The target is CyaY, an iron-sulfur cluster assembly protein from Thiomonas. Its site is a stretch of beta sheet with adjoining loops, where hydrophobic side chains lie among polar and charged ones. The binder is a nanobody, numbered sequentially along its chain rather than by an antibody scheme. No binder here has been made or tested; the structures and the effects on binding are all predictions.

Target sequence: MSDTLDDTRYLQIAEQAMAAIEAAADAADLDSKRDGSVLRLELDSGDQVIINLQQPTHQVWLASRAGAHHFVWSGSHWCDTRTGETLGAALHRVMQTLDAPSLDLPTL

Starting nanobody: QLQLVESGGGLVQAGGSLRLSCTASGSAQMMGWFRQGPGKEREFVAYITVFIGSTYYADSVKGRFTISRDNAKNTLYLQMNSLKSEDTAVYYCAAISPDGEEWDVWGKGTRVTVSS

Each mutant is built on the best design so far and compared with it.

Swapped into the starting design, G100M+W103Y is predicted to impair binding. Binder G100 only grazes target A68, while W103 hydrogen bonds to the backbone of target R65. The mutant cannot be placed confidently, so its contacts are unknown. Losing glycine's flexibility or tryptophan's hydrogen bond could be responsible.

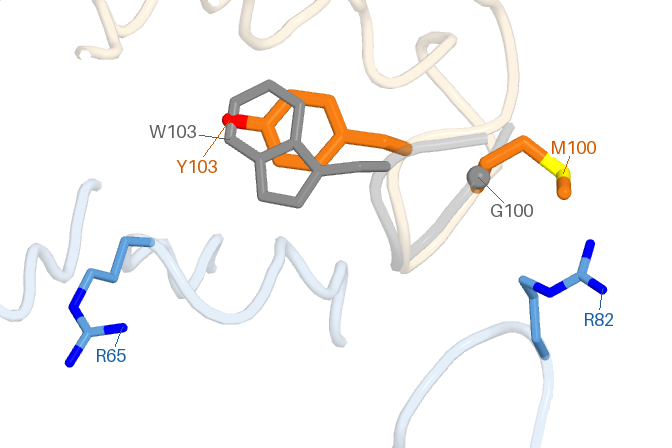
G100M+W103Y near target R65 and R82, with old side chains in gray, new ones in orange and target residues in blue. In every panel, a dashed line is a polar contact in that particular model; the description keeps to bonds found in a majority of the models.

In the T49M+T55Q+E101R mutant, the modelled interaction is weakened. Binder T49 and T55 scarcely reach the target, but E101, in the CDR3 loop, pairs backbones with target A68, hydrogen bonds to H69 and lies against R82. Arginine might seem a better neighbor for target D80, yet it would also bring positive charge toward R82. No reliable pose emerges to settle this, and the starting design stays.

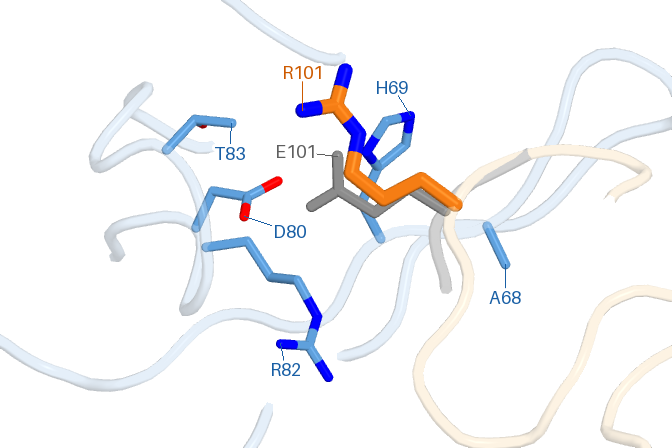
E101R with target A68, H69, D80, R82 and T83.

T49V+F51Y+Y56F on the target: a large predicted improvement. Binder V49, like the threonine before it, brushes target I50 and A63. Binder F51 rests on target Q54, whereas Y51 hydrogen bonds to target N52 and packs against W61. Binder F56 gives up the tyrosine's hydrogen bond to target D47, keeps its contact with G46 and D47, and adds Q48. Hydroxyl groups may now be better distributed, with one removed beside hydrophobic residues and one added beside a polar partner, though no single edit can take the credit. All three are carried forward.

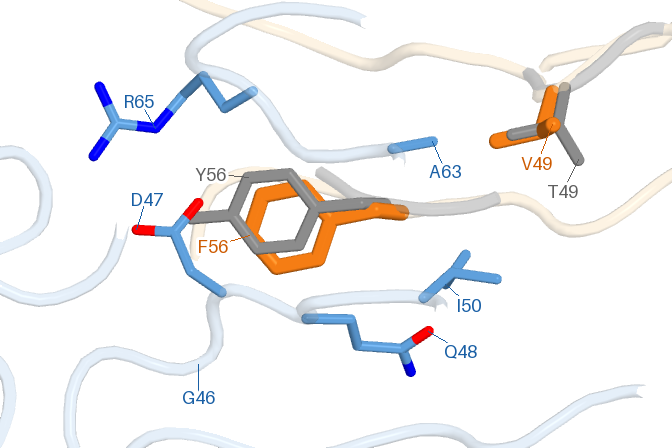
Y56F and T49V with target G46, D47, Q48, I50, A63 and R65.

The predicted grip of the V49T+F56Y+E101Y mutant loosens sharply. It undoes two of the new edits, beside target I50 and Q48, and removes the glutamate that bonds to target H69. Without a trustworthy pose, the loss cannot be traced to particular contacts.

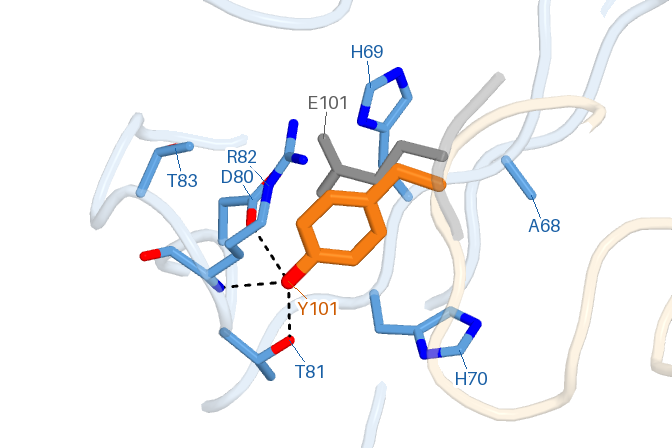
E101Y with target A68, H69, H70, D80 and R82.

Judged against the best design so far, the computed hold of M30N+F56Y+E101Y is far looser. Binder M30 lightly touches target A63, S64, G67 and A68, and asparagine is shorter and more polar. The mutant's placement is uncertain. It shares F56Y+E101Y with the previous one, which casts suspicion on that pair.

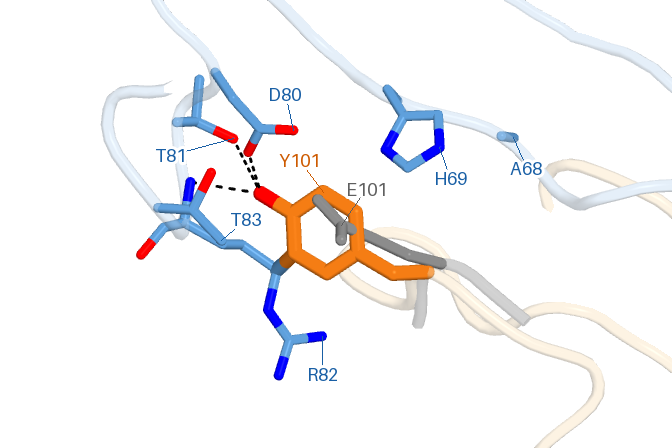
E101Y with target A68, H69, D80, T81 and R82.

Introduced into the best design so far, F56N+E101W impairs predicted binding. Binder N56 still meets target D47 and Q48 but loses G46. W101 keeps the backbone pairing with target A68 and lies against H69 and R82, but the hydrogen bond to H69 is gone. A new contact between binder M30 and target A63 apparently does not compensate.

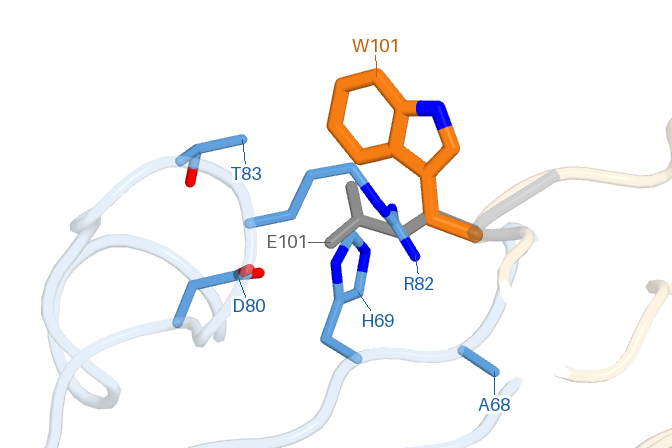
E101W with target A68, H69, D80, R82 and T83.

In the Y51L+I52T+F56Y mutant, the computed interaction is greatly weakened. All three edits lie in the CDR2 region. Leucine cannot make binder Y51's hydrogen bond to target N52, and threonine offers less hydrophobic surface than I52 to target V38 and I50. These are plausible costs, but the mutant has no dependable pose to confirm them.

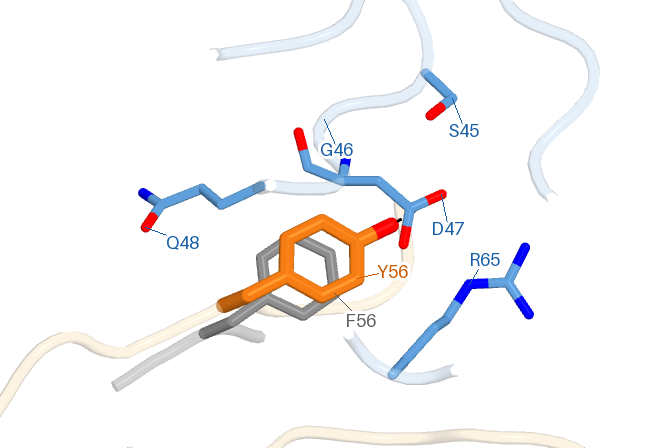
F56Y with target S45, G46, D47, Q48 and R65.

Y51F+E101Y on the target: a large predicted impairment. The edits remove the binder hydroxyl that reaches target N52 and the carboxylate beside target H69, and no clear binding arrangement results. Binder F56 is still present, so F56Y is not needed for a loss of this size.

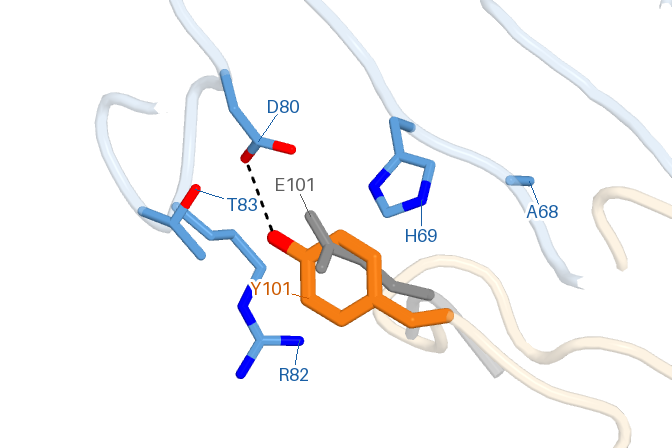
E101Y with target A68, H69, D80, R82 and T83.

The modelled grip of E101I+W103V loosens greatly. Neither new side chain can replace the hydrogen bonds from binder E101 to target H69 and from W103 to the target's R65 backbone. Two beta-branched residues might also reshape CDR3, although the complex is too uncertain to tell.

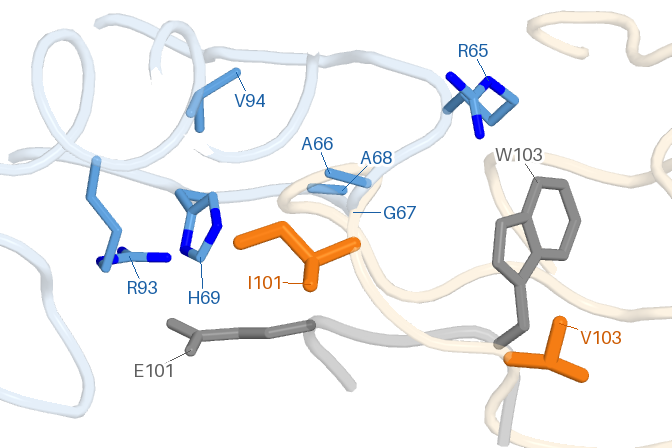
E101I+W103V, laid onto the earlier design's pose, with target R65, A66, G67, A68 and H69.

Compared with the best design so far, the predicted hold of G53D+P98W is firmer. Binder position 53 makes no steady contact as either glycine or aspartate. P98 only skims target H70, whereas W98 packs against target W61, which binder Y51 also touches. This added aromatic contact is the likelier source of the gain, though the edits are not tested separately. Both are carried forward.

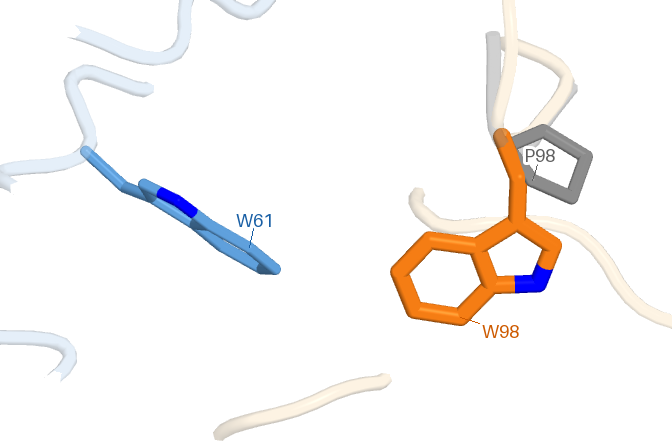
P98W with target W61.

Swapped into this new best design, Y51F+F56Y is expected to impair binding. Binder Y51, which here rests on target W61 without its earlier hydrogen bond, gives way to a phenylalanine touching both W61 and N52. Binder Y56 keeps the contacts that F56 now makes with target Q48 and I50, and adds a hydrogen bond to R40. The contacts do not explain the loss, and they show that an extra hydrogen bond is no guarantee of improvement.

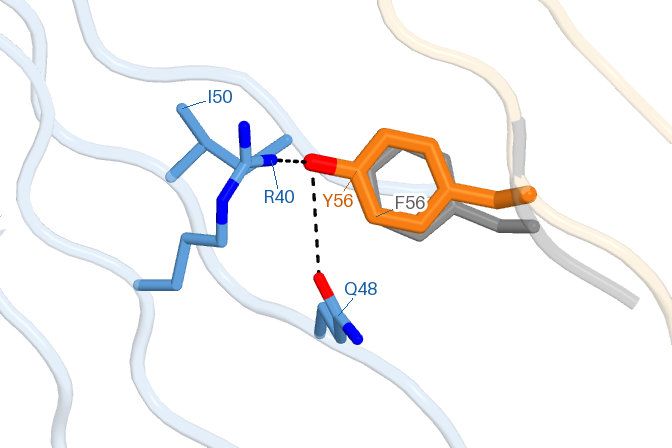
F56Y with target R40, Q48 and I50.

In the F56Y+W98P mutant, the predicted interaction is weakened. Binder Y56 retains target Q48 but loses I50, and P98 has no lasting contact in place of the tryptophan's with target W61. Both edits give up hydrophobic packing on the sheet, which probably accounts for the decline.

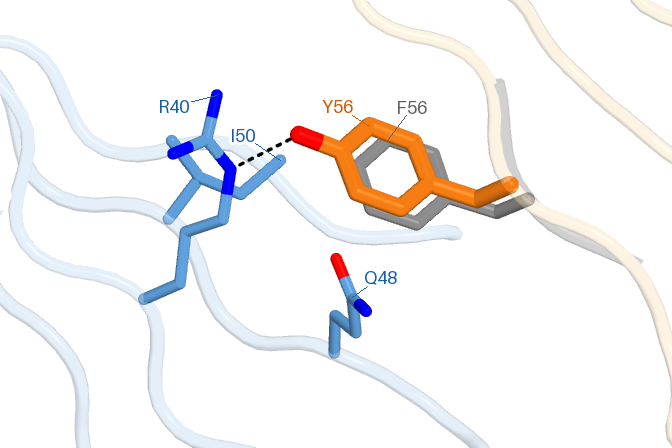
F56Y beside target R40, Q48 and I50.

Y47E+D99P on the target: a large impairment is predicted. Binder Y47 lies against target R65 and hydrogen bonds to its backbone, while binder D99 makes a backbone hydrogen bond with target R82. Glutamate could attract the arginine but lacks the ring's broad surface, and proline may distort the loop. Both ideas remain conjecture, since the mutant finds no convincing pose.

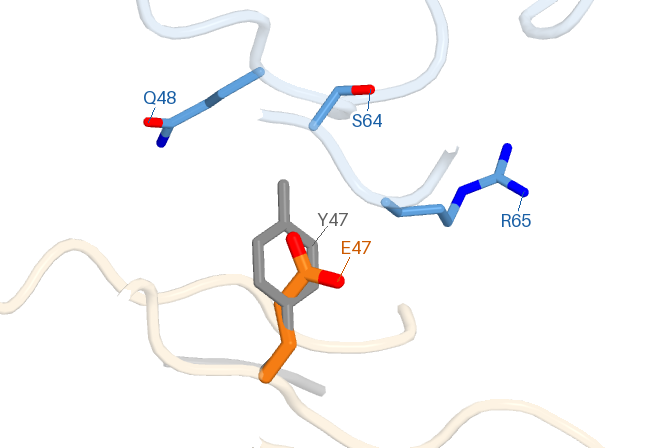
Y47E with target Q48, S64 and R65.

The computed grip of S54Q+W98I loosens. Glutamine at binder position 54 preserves the serine's hydrogen bond to target R40. Binder I98, however, loses target W61 and just grazes H70, and binder V49 no longer packs against target A63. This suggests that position 98 needs the reach of a large ring as well as hydrophobicity.

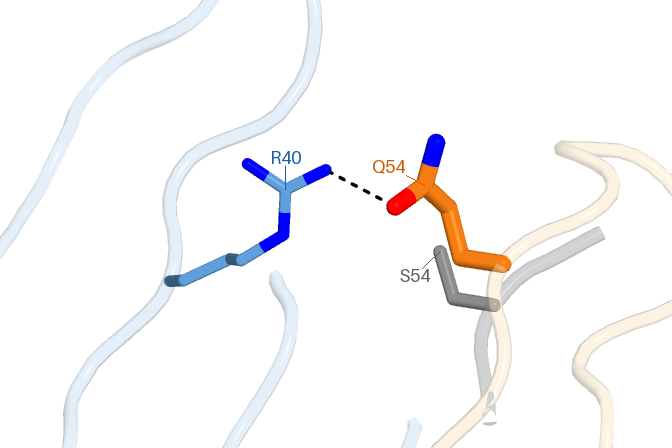
S54Q with target R40.

Judged against the best design so far, the modelled hold of S54D+E101F is far looser. Binder D54 turns the hydrogen bond with target R40 into a salt bridge. F101 keeps the backbone pairing with target A68 and the packing against H69 and R82, and adds T83, but loses the hydrogen bond to H69. That bond may matter more than the added contacts, or aspartate may pay heavily for shedding its water.

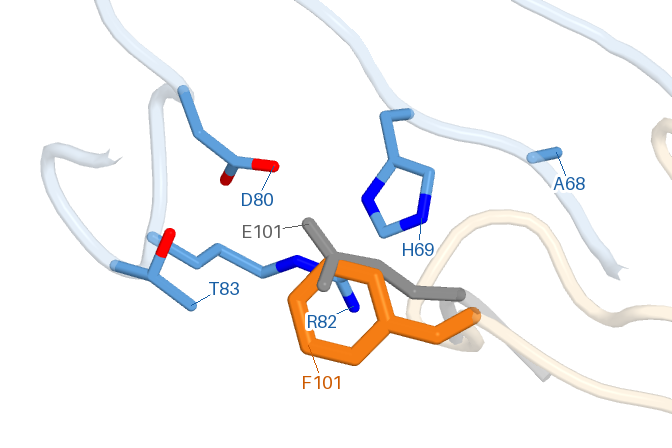
E101F with target A68, H69, D80, R82 and T83.

Placed in the best design so far, Y51F+F56Y+E101Y severely impairs predicted binding. Binder F51 stays on target W61, and Y56 again bonds to target R40. Y101 gains target T83 but loses the hydrogen bond to H69, and binder V49 slips off target A63. Because Y51F+F56Y alone causes a smaller loss, E101Y appears to add a cost of its own.

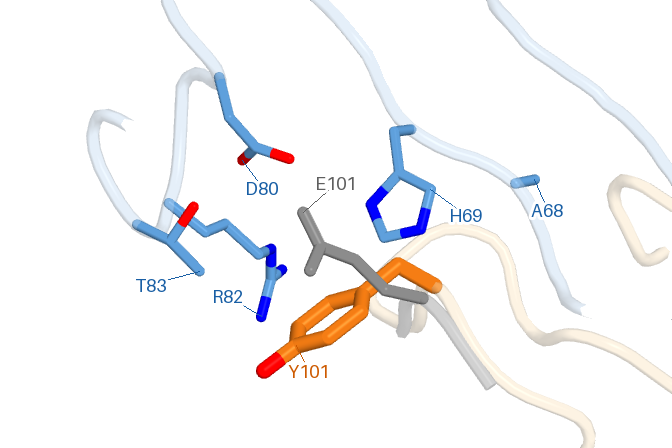
E101Y with target A68, H69, D80, R82 and T83.

The best design overall carries T49V+F51Y+G53D+Y56F+P98W. It has a confidently modelled interface and is predicted to bind far better than the starting nanobody.

Final sequence: QLQLVESGGGLVQAGGSLRLSCTASGSAQMMGWFRQGPGKEREFVAYIVVYIDSTFYADSVKGRFTISRDNAKNTLYLQMNSLKSEDTAVYYCAAISWDGEEWDVWGKGTRVTVSS

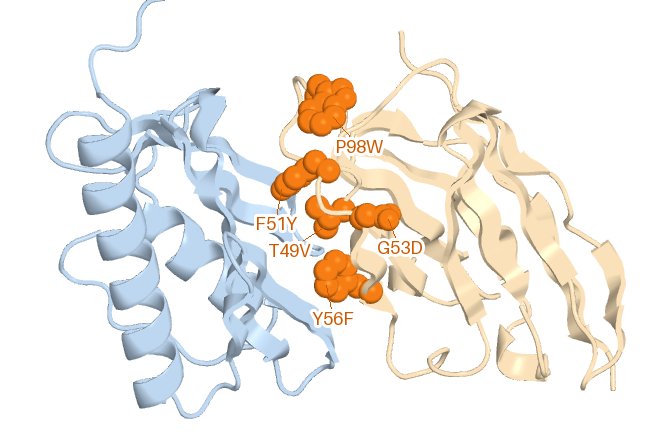
The whole final complex, with the target in pale blue, the binder in pale orange and the side chains that differ from the start as orange spheres.

Against this target, the predictions favor a binder that covers the sheet's hydrophobic residues with aromatic and aliphatic side chains. Binder Y51 and W98 rest on target W61, F56 on Q48 and I50, I52 on V38, and V49 on A63. Around them, they favor keeping the polar contacts: binder S54 with target R40, Q29 with H70, Y47 and W103 with the R65 backbone, and D99 with R82. Glutamate appears to suit binder position 101, pairing backbones with target A68 and hydrogen bonding to H69 despite the like charge of target D80 nearby.

The predictions disfavor every mutant that replaces binder E101, whether with an aromatic, aliphatic or positive residue. They also go against mutants with tyrosine or asparagine at binder position 56, phenylalanine or leucine at 51, or proline or isoleucine at 98. Since the edits come in groups, these preferences are inferred from combinations. Taken together, they favor preserving the packing on the sheet and the bond to target H69 over trading either for a new polar contact.